The target is Immunity protein 45 domain-containing protein, from bacteria.

Target sequence: MKLIDLNKNIERGAILRCKGKYPYEDYVDFMVIEQQKQYSLLVASGYKAGLTFVHLPQESIPKDNEGYAIDIEWLKLNWNKWGYIDCPIDEVHIIYKDPPNHFYDS

Starting minibinder: MNEYEKLLELRKGSKRAVRYIKMFAELAEEAAELAKGNPAGEDKLRRIREKFVKAARDPKKIAKMLDYIPEARNLITELKAQ

Modelled complex:
């Protein structure tokens, strides 16, 4: 699903898949992680996996939310400044996995 | 001509470099305003800026230029949290 088509806030653990340019591979994934009541993007793919990409500012958290989501409208408006500058927002995909109906394999 | 205008002229043949210089200049201006009266913040901005400018003069260091953009963003986040 394209990020620009998403109409809900982005929860911790979601992955933003971007078309990459050097020094990243052909694609680069950023996982939304929580650090100290704020959110960061962590590189989750390729050679640089495990490195923190950016610490998002407090404004990225919805005012009416207890801080476990990124405001989708804020992110859309601020992607050029706060996101991965080499991937336009209309090329960003969210990989949002719903919990399976079978929470545990049996 | 300020430092960033000189860099833009030097690197005008690279769209990536121009995009990074423009973004870094914007971030550095915001960080400088936020760091007023904060010697530690001003010093951290100065060090990040020096690294960016050095990388920006070298076409082989485009990946380093990119690395310093998040460092400037992270400084802004840190200063806003104070």
């Amino acid at each position: 699903m394209k990020l620009i088509d998403l109409n809900k806030n982005i929860e911790r653990g979601a992955i933003l898949r971007c078309k990459g340019k050097y020094p990243y591979e052909d694609y680069v994934d950023f996982m939304v992680i929580e650090q100290q009541k704020q959110y960061s993007l962590l590189v989750a793919s390729g050679y640089k996996a495990g490195l923190t990409f950016v610490h998002l500012p407090q404004e990225s958290i919805p005012k009416d939310n207890e801080g476990y989501a990124i405001d989708i409208e804020w992110l859309k408006l601020n992607w050029n400044k706060w996101g991965y500058i080499d991937c336009p927002i209309d090329e960003v995909h969210i990989i949002y996995k719903d919990p399976p109906n079978h929470f545990y394999d049996s | 001509m300020n430092e960033y205008e000189k860099l833009l002229e030097l690197r005008k043949g690279s769209k990536r470099a121009v995009r990074y210089i423009k973004m870094f200049a914007e971030l550095a201006e915001e960080a400088a305003e936020l760091a007023k009266g904060n010697p530690a913040g001003e010093d951290k901005l100065r060090r990040i800026r020096e690294k960016f400018v050095k990388a920006a003069r070298d076409p082989k260091k485009i990946a380093k230029m990119l690395d310093y953009i998040p460092e400037a963003r992270n400084l802004i986040t840190e200063l806003k949290a104070q």

All structures and binding outcomes here are computed predictions, not measurements.

## Step 1

Binder L27 rests against target K81, while binder E26 and L66 only graze the target. Do E26L, L27E and L66E make this binder stickier?

No, it is predicted to be far less sticky, with no reliable binding pose. Placing charges at two leucine sites may disturb hydrophobic packing.

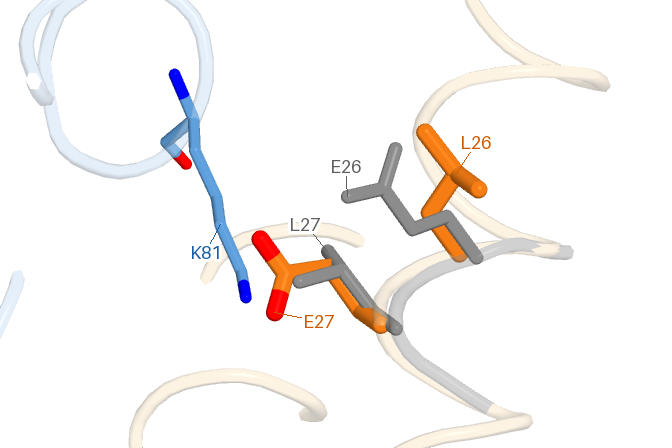
L27E and E26L overlaid on the earlier pose near target K81, with old side chains gray, new ones orange and target residues blue. Here and below, any dashes link polar atoms that lie close in one sampled model; the text follows the consensus of the predictions, so the two can differ.

## Step 2

Binder R16 and R19 form salt bridges with target D86, and binder I62 touches target Y22. Weaker or stronger: the binder with R16L, R19Y and I62M?

Much weaker in the prediction, which yields no convincing complex. Losing both positive charges beside target D86 is a plausible cause.

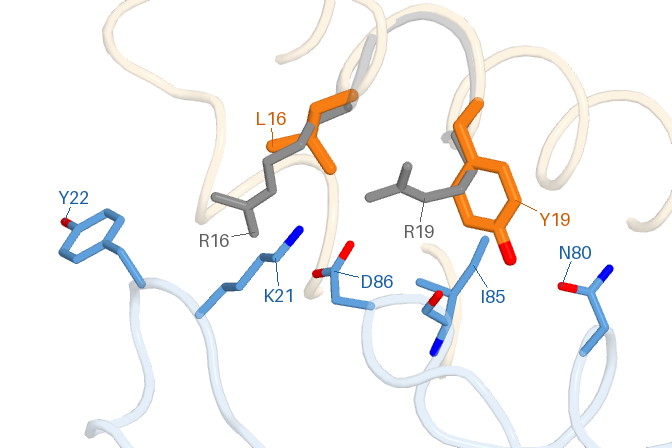
R19Y and R16L overlaid on the earlier pose, near target Y22, I85 and D86.

## Step 3

Binder R73 lies against target V54 and W82 and hydrogen-bonds to the target backbone at K81 and G83, as binder N74 does at H55. Is binding preserved, improved or reduced following R73M and N74Y?

Predicted binding is sharply reduced, and the pose is uncertain. Methionine cannot supply arginine's hydrogen bonds, and tyrosine may be too bulky.

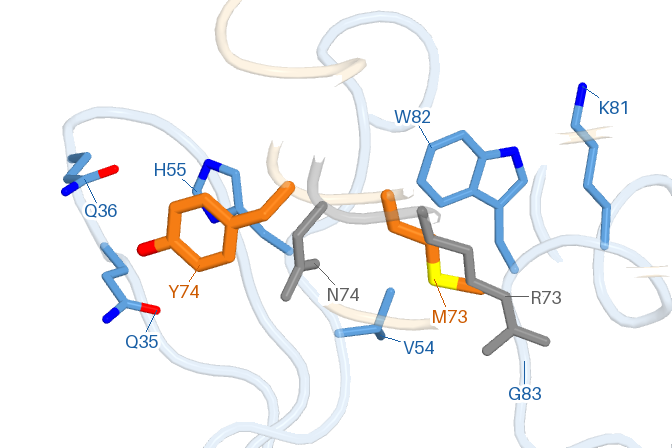
R73M and N74Y with target V54, H55 and W82.

## Step 4

Binder R19 contacts target I85 and D86, and binder N74 bonds to target H55. In which direction do R19Y and N74H push binding?

Steeply downward, by prediction. No dependable pose emerges, perhaps because the rings sacrifice a salt bridge and a backbone hydrogen bond together.

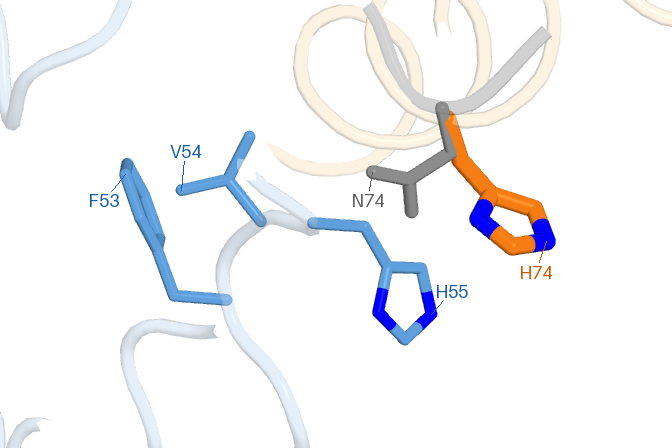
N74H with target F53, V54 and H55.

## Step 5

Binder A63 sits against target Y22 and P23, and binder N74 bonds to the backbone of target H55. How does the A63I, N74T variant compare with the starting design in affinity?

It far outperforms the start in predicted affinity and becomes the current lead. Binder I63 touches only target Y22 and T74 has no steady partner, while binder E26 gains contacts with target N80 and K81. With several contacts lost, the interface does not readily explain the gain, and neither mutation can take sole credit.

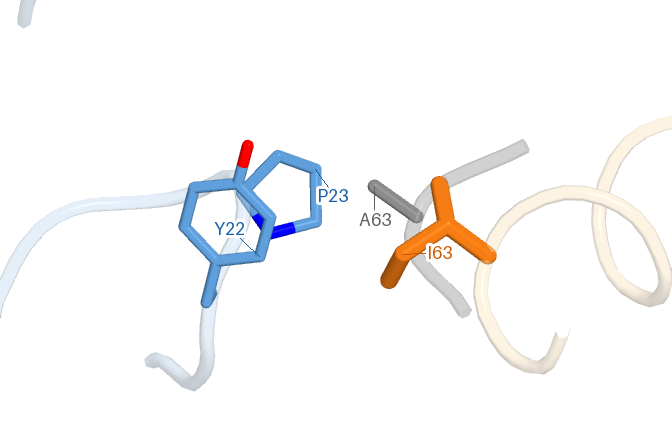
A63I with target Y22 and P23.

## Step 6

Binder P70 now has no steady contact, while R73 bonds to the target backbone at K81 and G83. Is the P70N, R73K variant worse at binding than the current lead?

Yes, it is predicted to be far worse. Binder N70 bonds to the backbone of target F53, but binder K73 misses target G83, and binder E26 loses its new contacts. Lysine offers fewer hydrogen bonds than arginine, though that alone need not explain the drop.

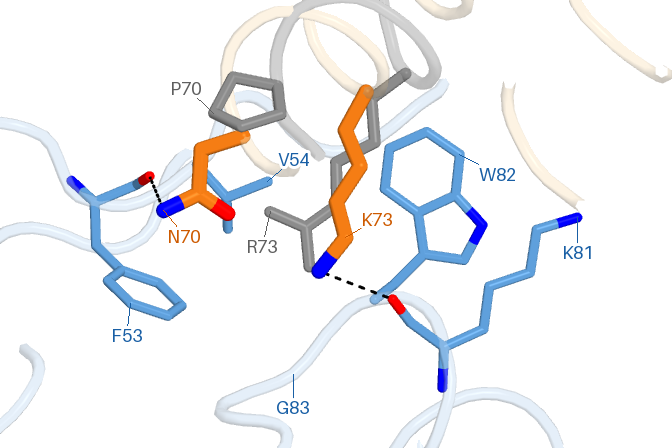
R73K and P70N with target F53, K81 and G83.

## Step 7

Binder I63 touches target Y22, binder P70 lacks a steady partner, and binder R73 lies on target V54 and W82. Do I63A, P70N and R73K make the binder stickier?

No, it is modelled as about equally sticky, so the current lead stays. Binder A63 touches target Y22 and P23, and binder I62 regains target Y22. Only I63A separates this variant from the previous one, so alanine is favored in this setting, possibly because it lets the helix settle closer.

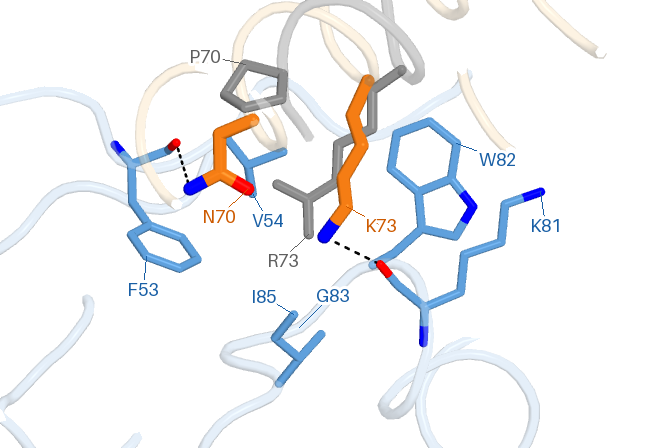
R73K and P70N with target F53, V54 and W82.

## Step 8

Binder R19 pairs with target D86, and binder K80 with target E59. Weaker or stronger: the binder with R19L and K80F?

Far weaker, as computed, with no trustworthy pose. Hydrophobic side chains cannot form either salt bridge, which probably loosens both contacting helices.

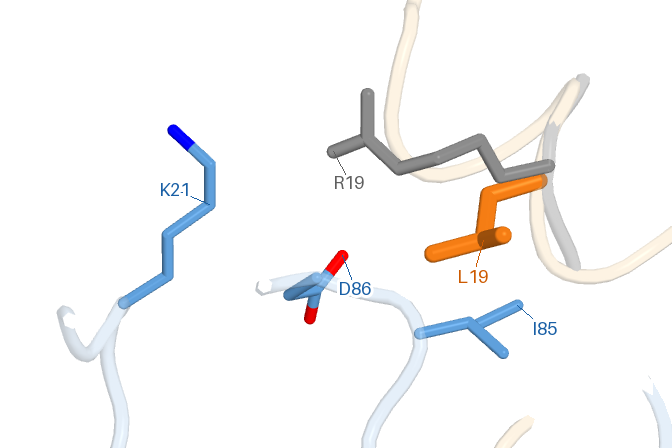
R19L overlaid on the earlier pose, near target K21, I85 and D86.

## Step 9

Binder R19 and Y20 engage target I85 and D86, and binder E30 pairs with target K81. Is binding preserved, improved or reduced following R19W, Y20R and E30D?

It is predicted to be greatly reduced, and the binder cannot be placed confidently. An arginine one position along apparently cannot make up for the losses, and the shorter aspartate may not reach target K81.

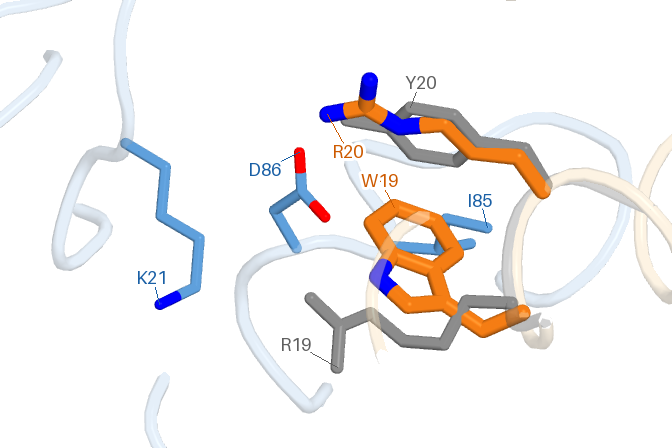
R19W and Y20R overlaid on the earlier pose, near target I85 and D86.

## Step 10

Binder R16 bonds to target D86 and the Y22 backbone, and binder R73 to the target backbone at K81 and G83. In which direction do R16M and R73T push binding?

Far downward in the model, leaving no credible pose. Methionine lacks the charge and threonine the reach, so two anchors probably weaken at once.

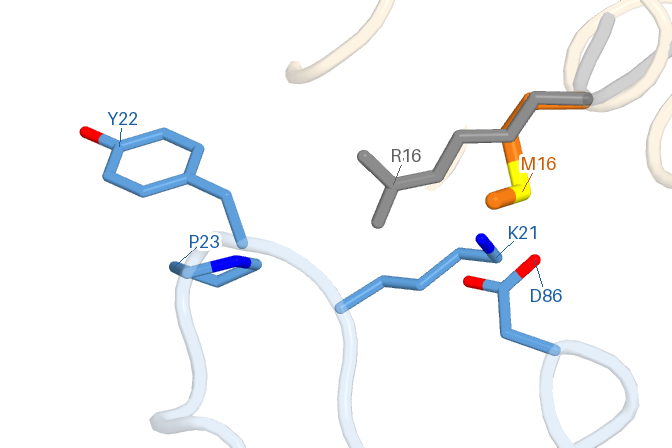
R16M overlaid on the earlier pose, near target K21, Y22 and D86.

## Step 11

Binder E26 touches target N80 and K81, and binder K80 pairs with target E59. How does the E26K, K80G variant compare with the current lead in affinity?

Its predicted affinity falls far short, and its placement is unresolved. The new lysine may repel target K81, while glycine removes a salt bridge and may fray the helix.

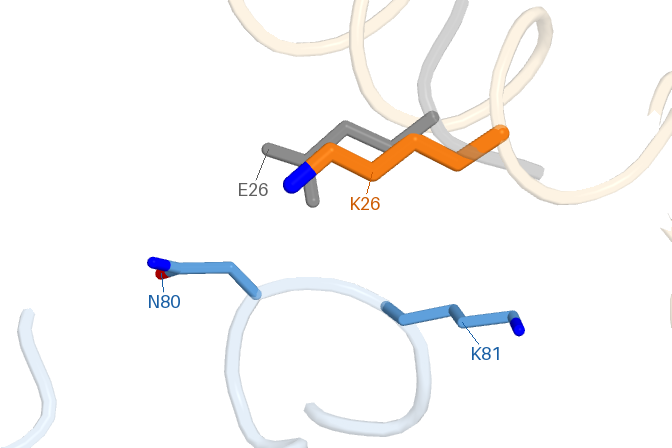
E26K with target N80 and K81.

## Step 12

Neither P70 nor T74 of the binder holds a steady target contact. Is the P70N, T74N variant worse at binding than the current lead?

No, it is predicted to bind better and takes over, carrying A63I and P70N relative to the start. Binder N70 bonds to the backbone of target F53, and binder N74 and T77 to that of target H55. Small polar side chains seem to suit this strand's available backbone groups, outweighing the contacts binder E26 gives up.

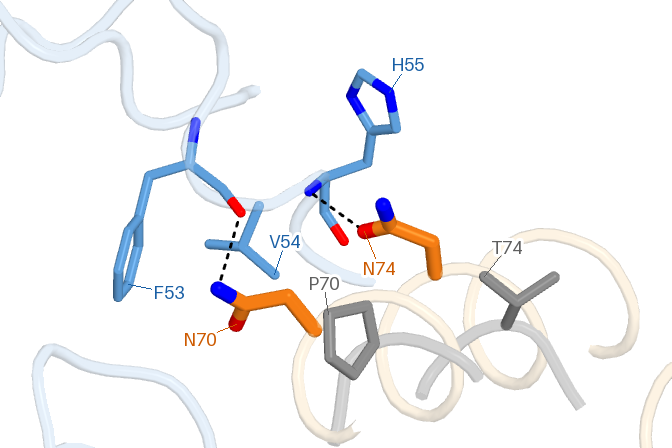
P70N and T74N with target F53, V54 and H55.

## Step 13

Binder M23 nestles among target N80, K81 and I85, and binder E30 pairs with that same lysine. Do M23F and E30R make the binder stickier?

No, it is expected to be less sticky. Binder F23 still touches target K81 and I85, but R30 finds no steady partner. Reversing the charge removes a salt bridge, a likely cost, though the rigid ring may also contribute.

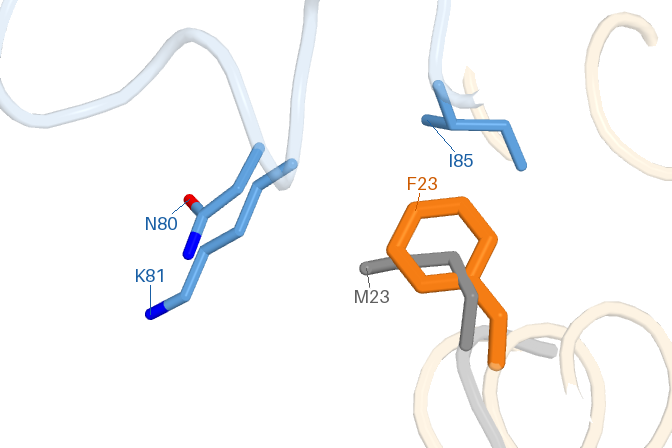
M23F with target N80, K81 and I85.

## Step 14

Binder R16 and R19 share target D86, while binder E26 only brushes target K81. Weaker or stronger: the binder with R16F, R19W and E26Y?

Much weaker by prediction, without a reliable pose. Aromatic bulk appears to be no substitute for positive charge beside the target's aspartate.

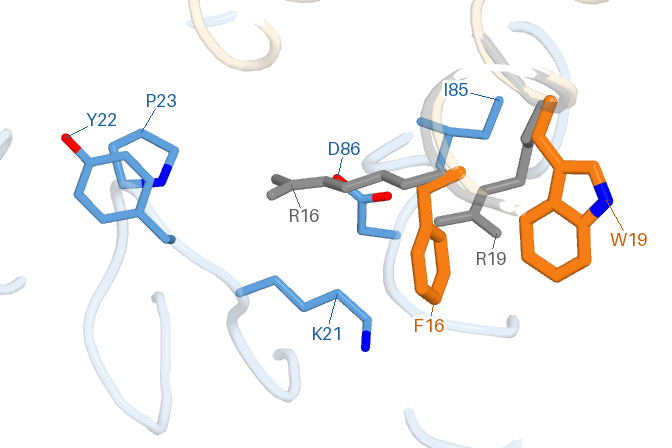
R16F and R19W overlaid on the earlier pose, near target Y22, I85 and D86.

## Step 15

Binder M23 touches target N80, K81 and I85, while binder R73 and N74 bond to the target backbone. Is binding preserved, improved or reduced following M23D, R73V and N74L?

Computed binding is heavily reduced, and no clear pose remains. Valine and leucine side chains cannot form hydrogen bonds, and aspartate probably suits the hydrophobic target I85 poorly.

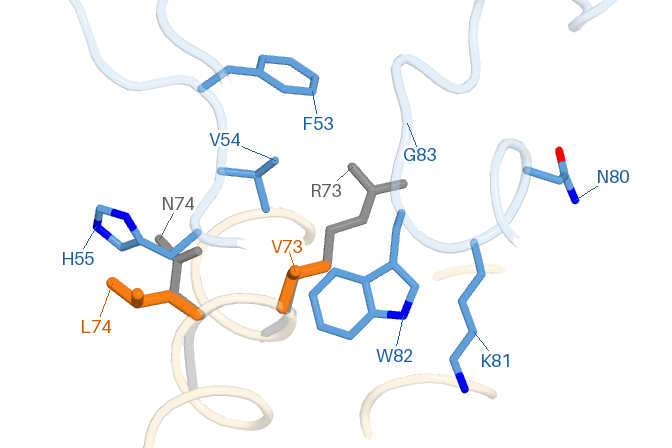
R73V and N74L overlaid on the earlier pose, near target H55, K81 and W82.

## Step 16

Binder R16 holds target Y22 and D86, while binder M23 and R73 both contact target K81. In which direction do R16Y, M23Y and R73A push binding?

Sharply downward, in a prediction that leaves the pose uncertain. Likely costs include a lost salt bridge and an alanine too short to cover target V54 and W82.

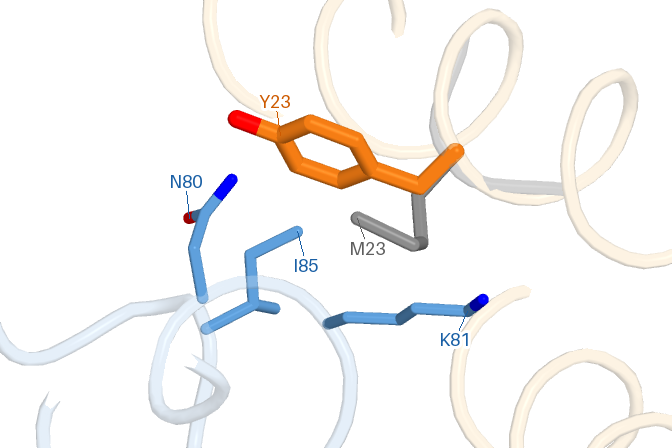
M23Y overlaid on the earlier pose, near target N80, K81 and I85.

## Step 17

Binder M23 lies against target N80, K81 and I85, binder E26 grazes target K81, and binder K80 pairs with target E59. How does the M23Q, E26R, K80I variant compare with the current lead?

It falls well short in predicted affinity. Binder Q23 bonds to the backbone of target K81, binder R26 touches target N80 and K81, and binder I80 meets target Q58 and E59. These contacts apparently cannot repay a lost salt bridge and an added positive charge beside target K81.

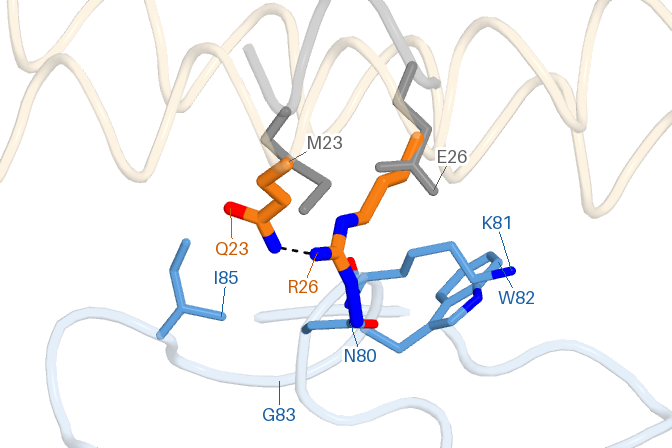
M23Q and E26R with target N80, K81 and I85.

## Step 18

Binder Y4 has no steady target contact, binder I63 touches target Y22 and P23, and binder R73 bonds to target K81 and G83. Is the Y4F, I63A, R73K variant worse at binding than the current lead?

No, it is predicted to bind better and becomes the current lead. Binder A63 keeps both contacts, binder I62 regains target Y22, and F4 still has no target partner. Binder K73 retains target V54, W82 and K81 but loses G83. Alanine may help the helix accommodate lysine, as step 7 suggests, although the three mutations are not separated here.

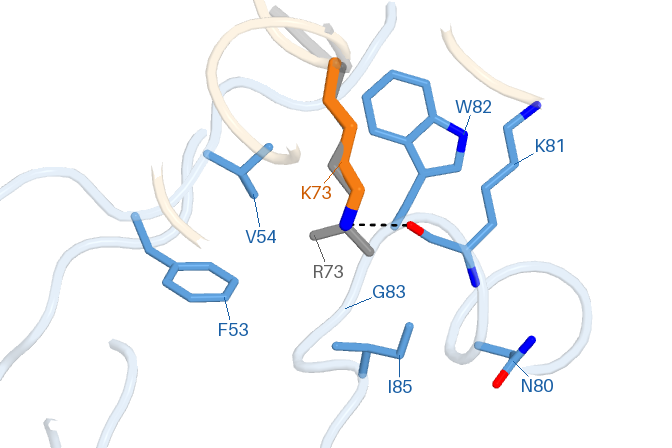
R73K with target V54, K81, W82 and G83.

## Step 19

Binder L27 now only skims target K81, which forms a salt bridge with binder E30. Do L27K and E30I make the binder stickier?

No, it is predicted to be less sticky. Binder K27 bonds to the backbone of target K81 and binder E26 takes over the salt bridge, but I30 has no steady contact and binder R19 slips off target I85. The substitute pairing may be less well placed than the original.

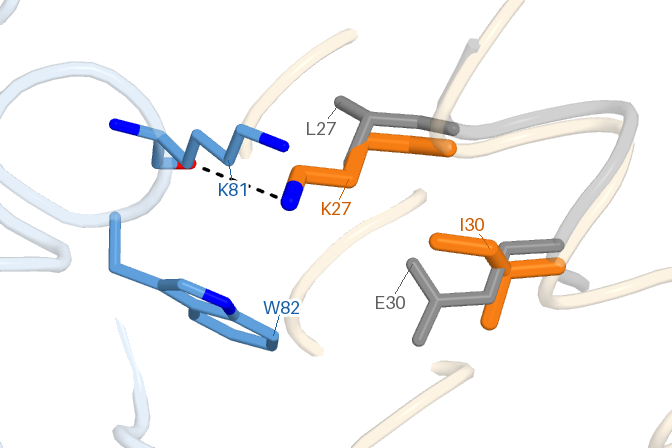
L27K and E30I with target K81 and W82.

## Which design comes out ahead?

The design from step 18 is the best overall, with far better predicted binding than the start and a confidently modelled interface. It carries Y4F, P70N and R73K, both mutations from step 5 having been reversed.

Final sequence: MNEFEKLLELRKGSKRAVRYIKMFAELAEEAAELAKGNPAGEDKLRRIREKFVKAARDPKKIAKMLDYINEAKNLITELKAQ

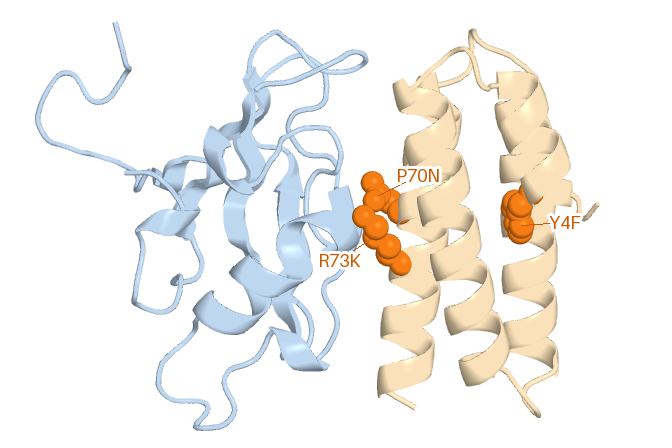
The final complex, with the target pale blue, the binder pale orange and side chains that differ from the start as orange spheres.

## What does this target want from a binder?

On the binder's second helix, the predictions favor positive R16 and R19 and hydrogen-bonding Y20 around target D86. They also favor a flexible, hydrophobic M23 against target K81 and I85, and an acidic E30 opposite target K81.

On the binder's fourth helix, they favor nonpolar I62 and A63 by target Y22, polar N70, N74 and T77 along the target's F53 to H55 backbone, hydrophobic I76 on target W82, and positive K80 by target E59. Binder position 73 suits a long, positive hydrogen-bond donor: arginine, or lysine when paired with A63.

The predictions disfavor trading salt bridges or backbone hydrogen bonds for hydrophobic bulk, and adding positive charge near target K81. Because every step combines mutations, these preferences for individual positions remain inferences.